Scientist: Our target is a DUF1934 domain-containing protein from Cetobacterium: MAKIIINSTDSFGENISQKMIAKKVIENDVTIFTYDNKYGKGEIRISPYSTEILKFGEIQSKLLIKPEVKTNFIYKTSYFNKNFTVLCKKYVYSENKLTIAYVIYDNNIEINQLEIEIIEVQ

The starting binder is a nanobody: EVQLVESGGGLVQPGGSLTLSCAASGFISRSSDVAWYRQAPGKKRELVAGIFLGSIIAYMDSVKGRFTISRDNAKNSVYLQMNSLRAEDTAVYYCAAAWNGVVPDYYWGQGTLVTVSS

Numbering is sequential along each chain, not by an antibody scheme. How does the binder sit?

Colleague: All structures and outcomes here come from computation, not experiment. The binder's CDR1 makes polar contacts with target D10 and E14. CDR2 and nearby framework rest on an aromatic patch including target F73, Y75, Y79, F80 and F84. CDR3 lies across the target's strands, reaching I6, Q18 and K55.

Scientist: Binder D33 hydrogen-bonds to target Y75, D105 bonds to target Q18 and touches Y39, and Y106 meets target I59. What do D33G, D105L and Y106F do together?

Colleague: That design ranks far lower, with no reliable placement. Losing both aspartates' hydrogen bonds may be responsible, but the swaps aren't separated.

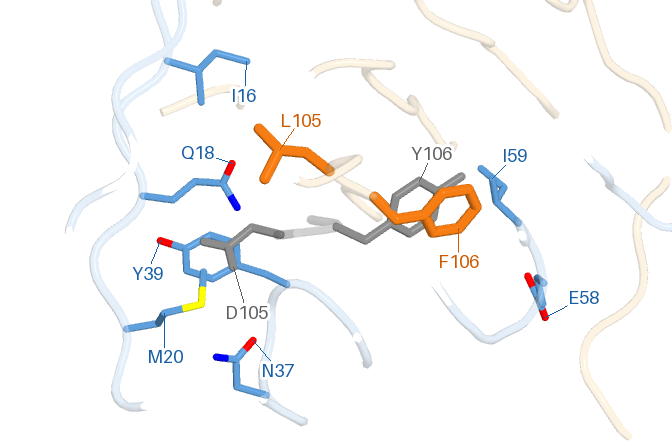
D105L and Y106F near target Q18, Y39 and I59, with old side chains gray, new ones orange and target residues blue. Each close-up shows one of several predicted models, with close polar atoms joined by dashes; the discussion ignores those that don't recur across predictions.

Scientist: Back at the start, what about G101T and V103F? The glycine grazes target K55, F73 and Y75; the valine's backbone bonds to K55.

Colleague: The pair ranks higher and becomes the running best. The phenylalanine nestles among target I6, I44, I53 and I116, while the threonine makes only glancing contacts. Binder D105 also gains a salt bridge to target K55. Filling that isoleucine pocket probably helps, though neither swap appears alone.

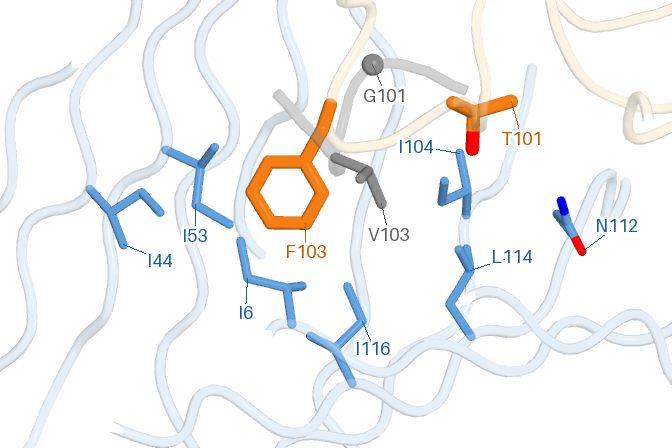
V103F and G101T with target I6, I44, I53 and I116.

Scientist: Binder R30 touches target F12 and holds E14 through a salt bridge and backbone hydrogen bond. How does R30V fare?

Colleague: It is predicted to be harmful. Valine keeps the F12 contact but loses both links to E14, which likely explains the drop.

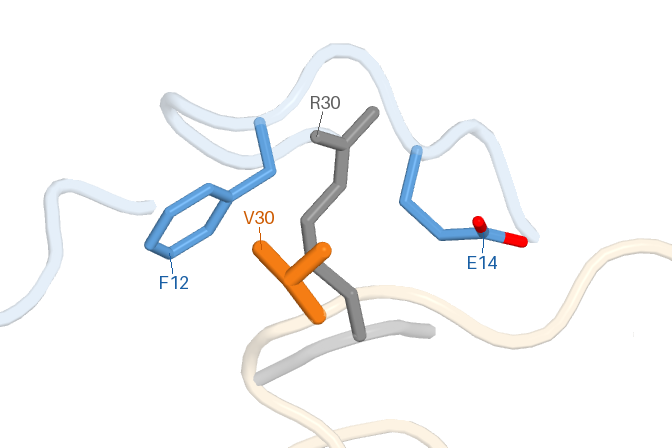
R30V beside target F12 and E14.

Scientist: And W99R? The tryptophan lies against target Q18 and hydrogen-bonds to it.

Colleague: It ranks about level, so tryptophan stays. Arginine still leans on Q18, without the bond; its long side chain may provide comparable packing.

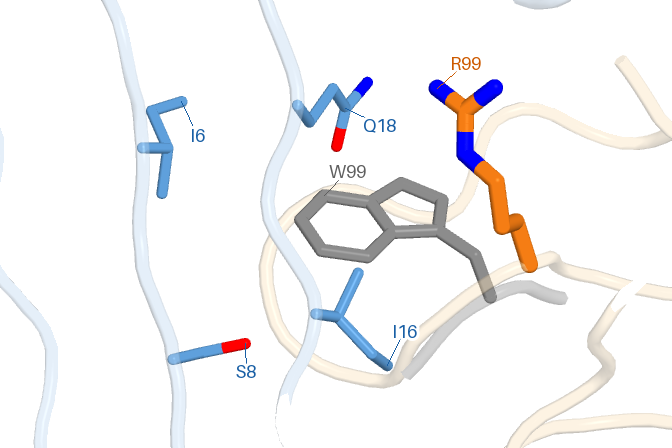
W99R near target I16 and Q18.

Scientist: Take F27H, S29H and D105I. The phenylalanine touches target E14 and I16, the serine bonds to target D10 and E14, and the aspartate engages target Y35, Y39 and K55.

Colleague: Together they rank worse. Binder H29 still bonds to the target, but H27 hardly reaches it. Isoleucine keeps only target Y39, losing the Y35 hydrogen bond and K55 salt bridge. Those losses may outweigh the new histidine contacts.

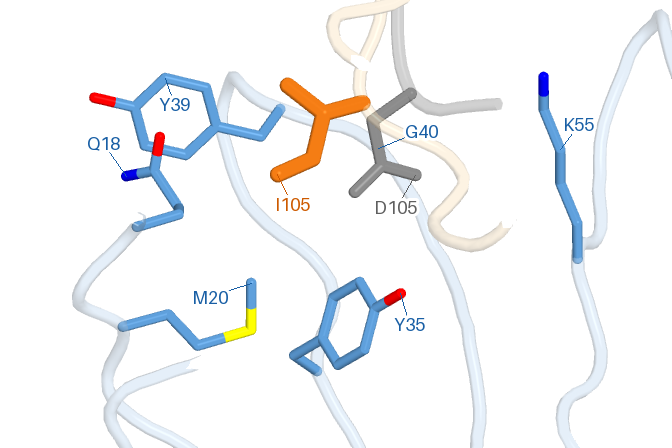
D105I near target Y35, Y39 and K55.

Scientist: What about L53K, N100T and F103V? The leucine rests on target F73, Y75 and F84, the asparagine bonds to target S8, and the phenylalanine fills the isoleucine pocket.

Colleague: This ranks far worse, and no dependable binding arrangement emerges. Charge against the aromatic patch and a smaller pocket residue could both hurt.

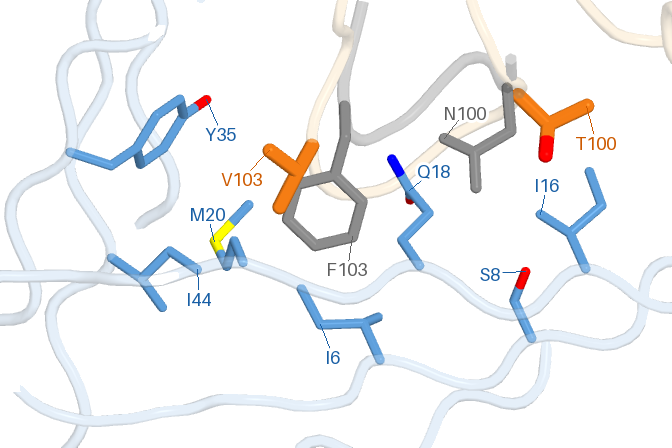
F103V and N100T near target I6, S8 and I44.

Scientist: Binder T101 only brushes target F73, I104, N112 and L114. Suppose we pair T101W with F103M in the pocket?

Colleague: The pair is predicted to be harmless, but isn't kept. Tryptophan settles against those four and target I111, while methionine meets target I6, M20 and Y35, leaving the other pocket isoleucines. A gain and a loss may cancel.

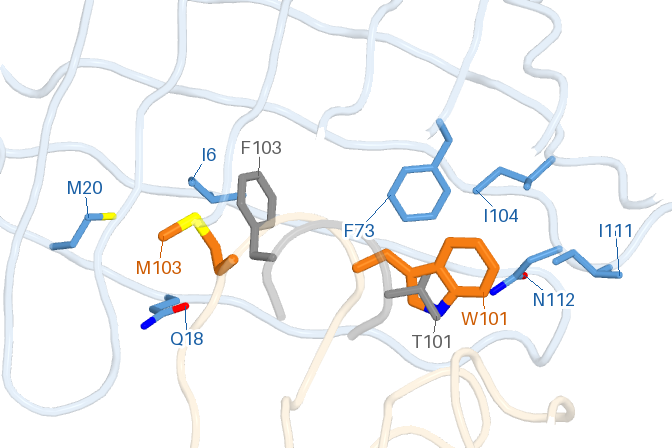
T101W and F103M with target I6, M20, F73 and I111.

Scientist: What does S29D do to the serine's hydrogen bonds with target D10 and E14?

Colleague: The swap is expected to reduce affinity. Both bonds go, and the aspartate lies against target E14 and I16, close to D10. Repulsion between negative charges is the likely cost.

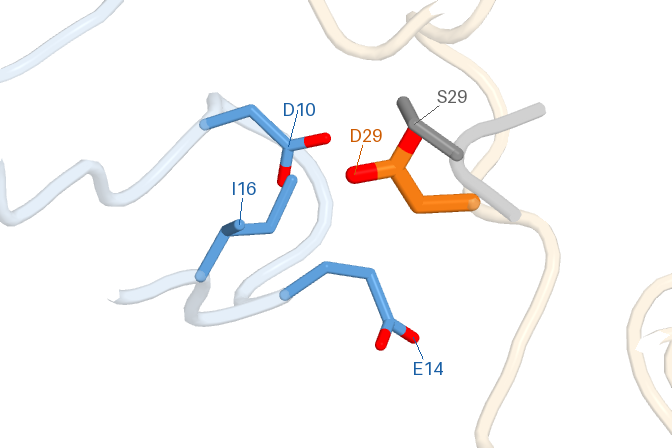
S29D beside target D10, E14 and I16.

Scientist: Binder Y106 touches target I59 and shares a backbone hydrogen bond with target Y39. And with Y106V?

Colleague: The design ranks lower. The backbone bond survives, but the I59 contact disappears, probably because valine is too short.

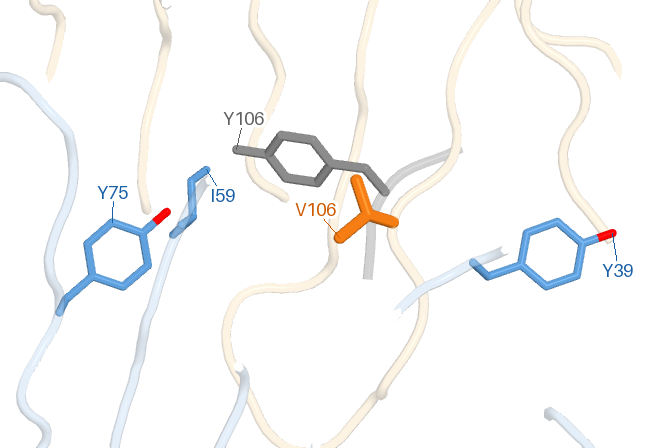
Y106V near target Y39 and I59.

Scientist: How about L53K alone, where leucine meets target F73, Y75 and F84?

Colleague: It ranks far lower, without a trustworthy placement. This swap suffices for a large loss, presumably because burying lysine's charge here costs more than the rings can repay.

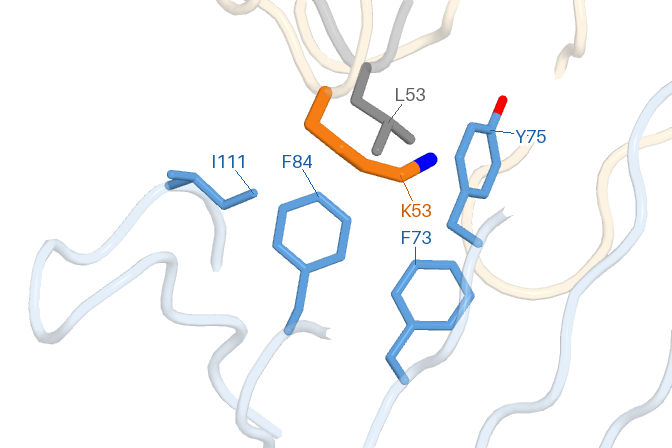
L53K with target F73, Y75 and F84.

Scientist: Then S29P, again replacing the serine bonded to target D10 and E14?

Colleague: Its rank is essentially unchanged, and serine stays. Proline gives up both bonds and touches target I16. The bonds therefore seem replaceable, which supports charge as the aspartate's problem.

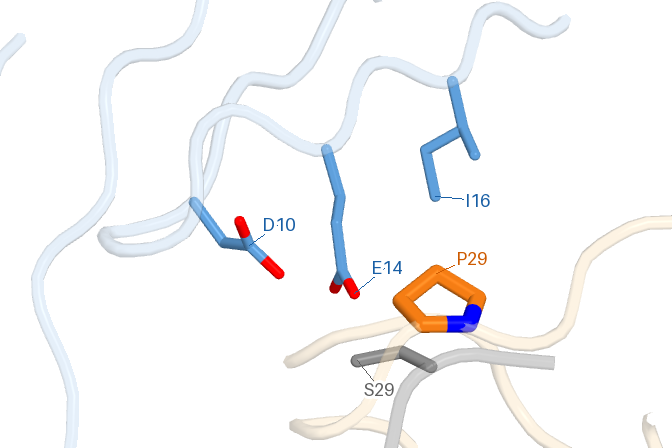
S29P near target D10, E14 and I16.

Scientist: Binder P104 sits against target K55 and I59. What happens with P104N?

Colleague: That is predicted to be helpful and joins the running best. Asparagine lies against target Y39 and bonds to its backbone and to Q18, while its own backbone bonds to target K55. This network apparently outweighs losing binder S29's hydrogen bonds and binder R45's salt bridge to target E58.

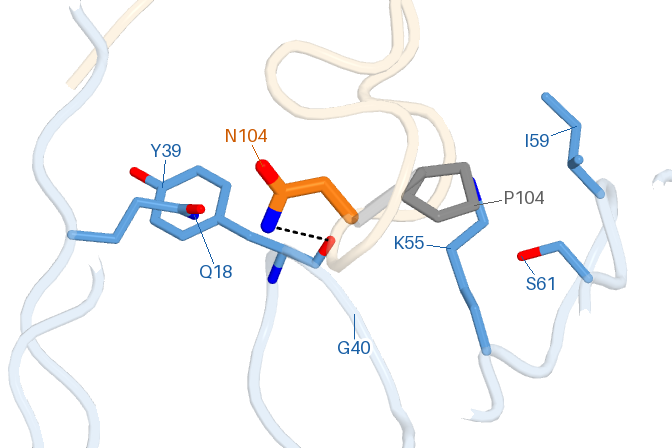
P104N with target Q18, Y39 and K55.

Scientist: Now S55G, W99R and N104F? The serine grazes target I111, the tryptophan now just skims target I16, and the asparagine holds that network.

Colleague: The design ranks better, and all three carry forward. Phenylalanine spreads across target I6, I16, Q18, M20 and Y39. Arginine touches I16 and bonds to Q18, while glycine has no consistent contact. Covering that largely hydrophobic surface may repay the lost bonds, but no single swap can take the credit.

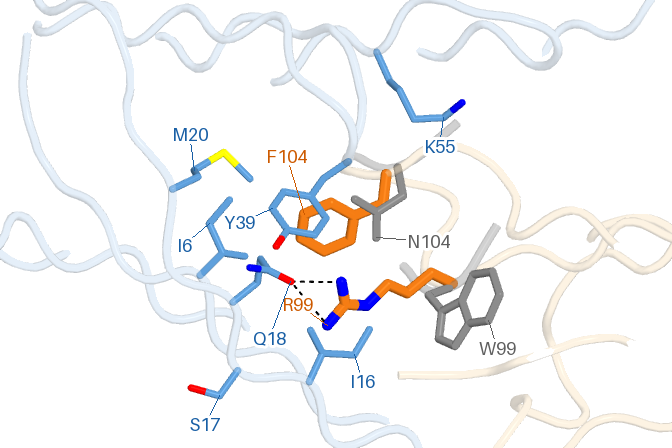
N104F and W99R with target I6, I16, Q18, M20 and Y39.

Scientist: Binder F52 contacts target I59, Y75, T77 and F80. What about adding a hydroxyl with F52Y?

Colleague: It ranks worse. Tyrosine loses I59 but keeps the others, so accommodating the polar hydroxyl may shift the ring.

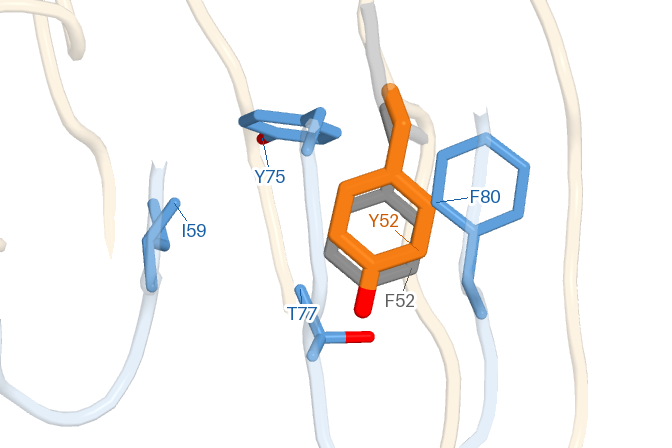
F52Y among target I59, Y75, T77 and F80.

Scientist: Consider R30I, T101Y and F103W. The arginine now touches only target F12. The threonine meets target Y75, with a backbone bond to S61; the phenylalanine fills the pocket, with a backbone bond to target Y35.

Colleague: They are expected to reduce affinity. Isoleucine retains F12, tryptophan occupies the pocket, and tyrosine reaches target K55, F73, I104 and N112. However, both earlier backbone bonds vanish, and binder V102 and F104 lose some packing. The larger rings may displace the loop.

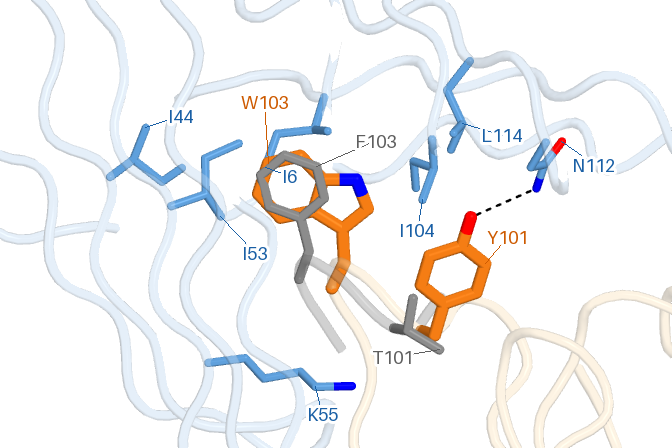
F103W and T101Y with target I44, I53, I104 and N112.

Scientist: And G54T, R99I and F104E? The glycine skims target F84 and I111, the arginine engages target I16 and Q18, and the phenylalanine covers the surface around target I6 and M20.

Colleague: That combination ranks lower. Threonine gains target F12, but isoleucine scarcely reaches I16. Glutamate bonds to target Q18 and, through its backbone, K55, without replacing the ring's packing. Uncovering hydrophobic surface is a plausible cause.

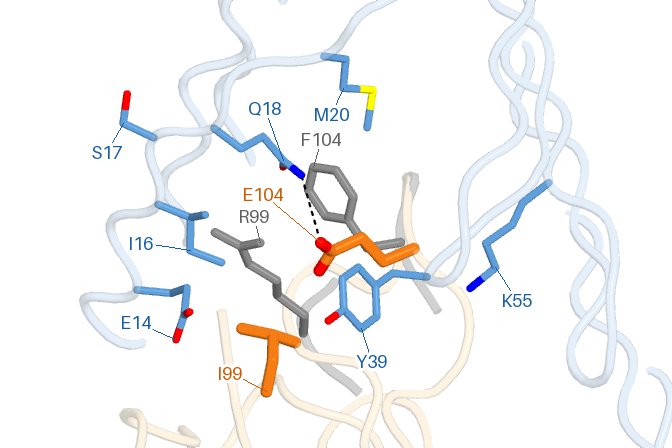
F104E and R99I near target I16, Q18 and K55.

Scientist: What of T101V and D105Q? The threonine contacts target S61 and Y75; the aspartate touches target G40 and pairs backbones with Y39.

Colleague: They are predicted to be harmful. Valine finds no stable partner, and glutamine merely rests on Y39. Both backbone bonds are lost, suggesting these side chains help position the loop.

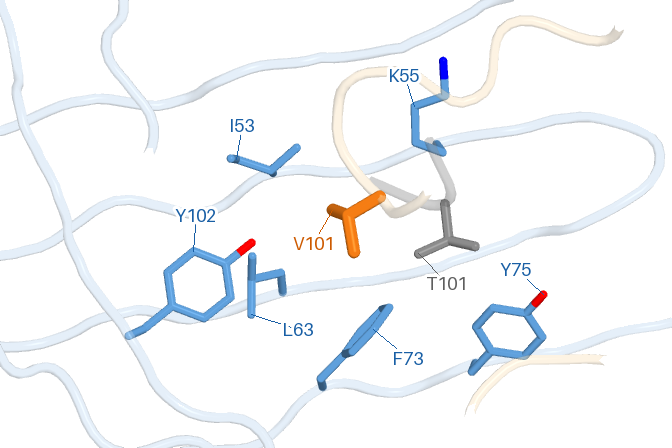
T101V near target L63, F73 and Y75.

Scientist: How do S29H, S31Q and F52E fare? Binder S29 brushes target D10, F12 and E14; binder S31 bonds to D10 and touches F12. The phenylalanine sits among target I59, Y75, T77 and F80.

Colleague: They rank far worse, leaving the binder's position uncertain. A charge in the phenylalanine's hydrophobic site is a reasonable suspect, though the CDR1 swaps could contribute.

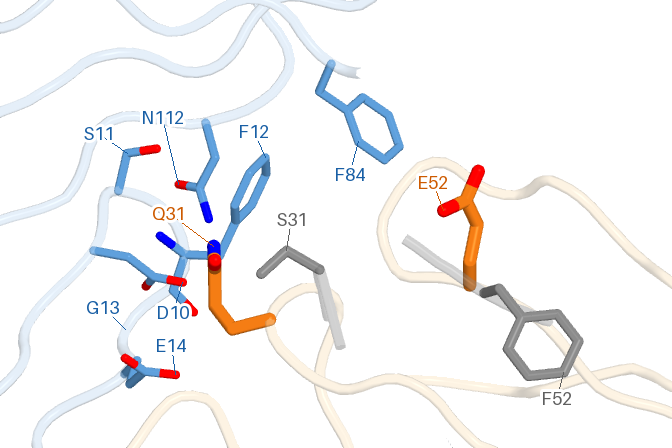
F52E and S31Q, laid onto the earlier design's pose, near target D10, F12 and F84.

Scientist: Which design comes out best overall?

Colleague: The one carrying S55G, W99R, G101T, V103F and P104F. It ranks far higher than the start, with a confidently predicted interface: EVQLVESGGGLVQPGGSLTLSCAASGFISRSSDVAWYRQAPGKKRELVAGIFLGGIIAYMDSVKGRFTISRDNAKNSVYLQMNSLRAEDTAVYYCAAARNTVFFDYYWGQGTLVTVSS

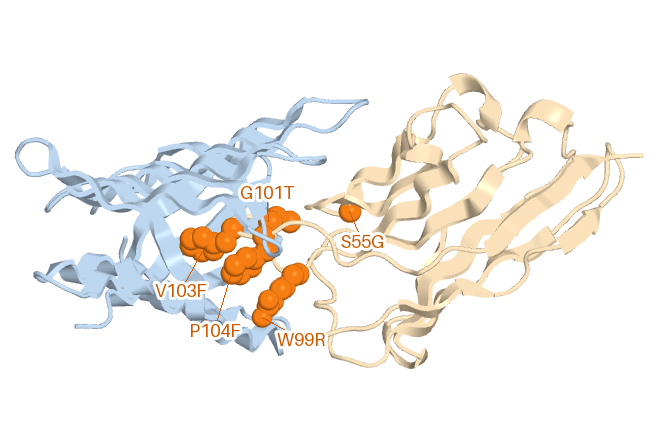
The final complex, with the target pale blue, the binder pale orange and side chains differing from the start as orange spheres.

Scientist: So what does this target want from a binder?

Colleague: The predictions favor hydrophobic coverage of two regions. In CDR3, they favor phenylalanine at 103 in the target's isoleucine pocket and another at 104 across target I16, M20 and Y39, though both arrive alongside other swaps. Asparagine also serves at 104, apparently through hydrogen bonds. In CDR2, they favor F52 and L53 against the aromatic patch.

Around that core, they favor keeping binder R30, a side chain at 106 long enough to reach target I59, and binder T101 and D105 with their backbone bonds. Binder position 99 accepts tryptophan or arginine, and 29 accepts serine or proline. They disfavor lysine at 53, even an added hydroxyl at 52, and a negative charge at 29 beside the target's acidic residues.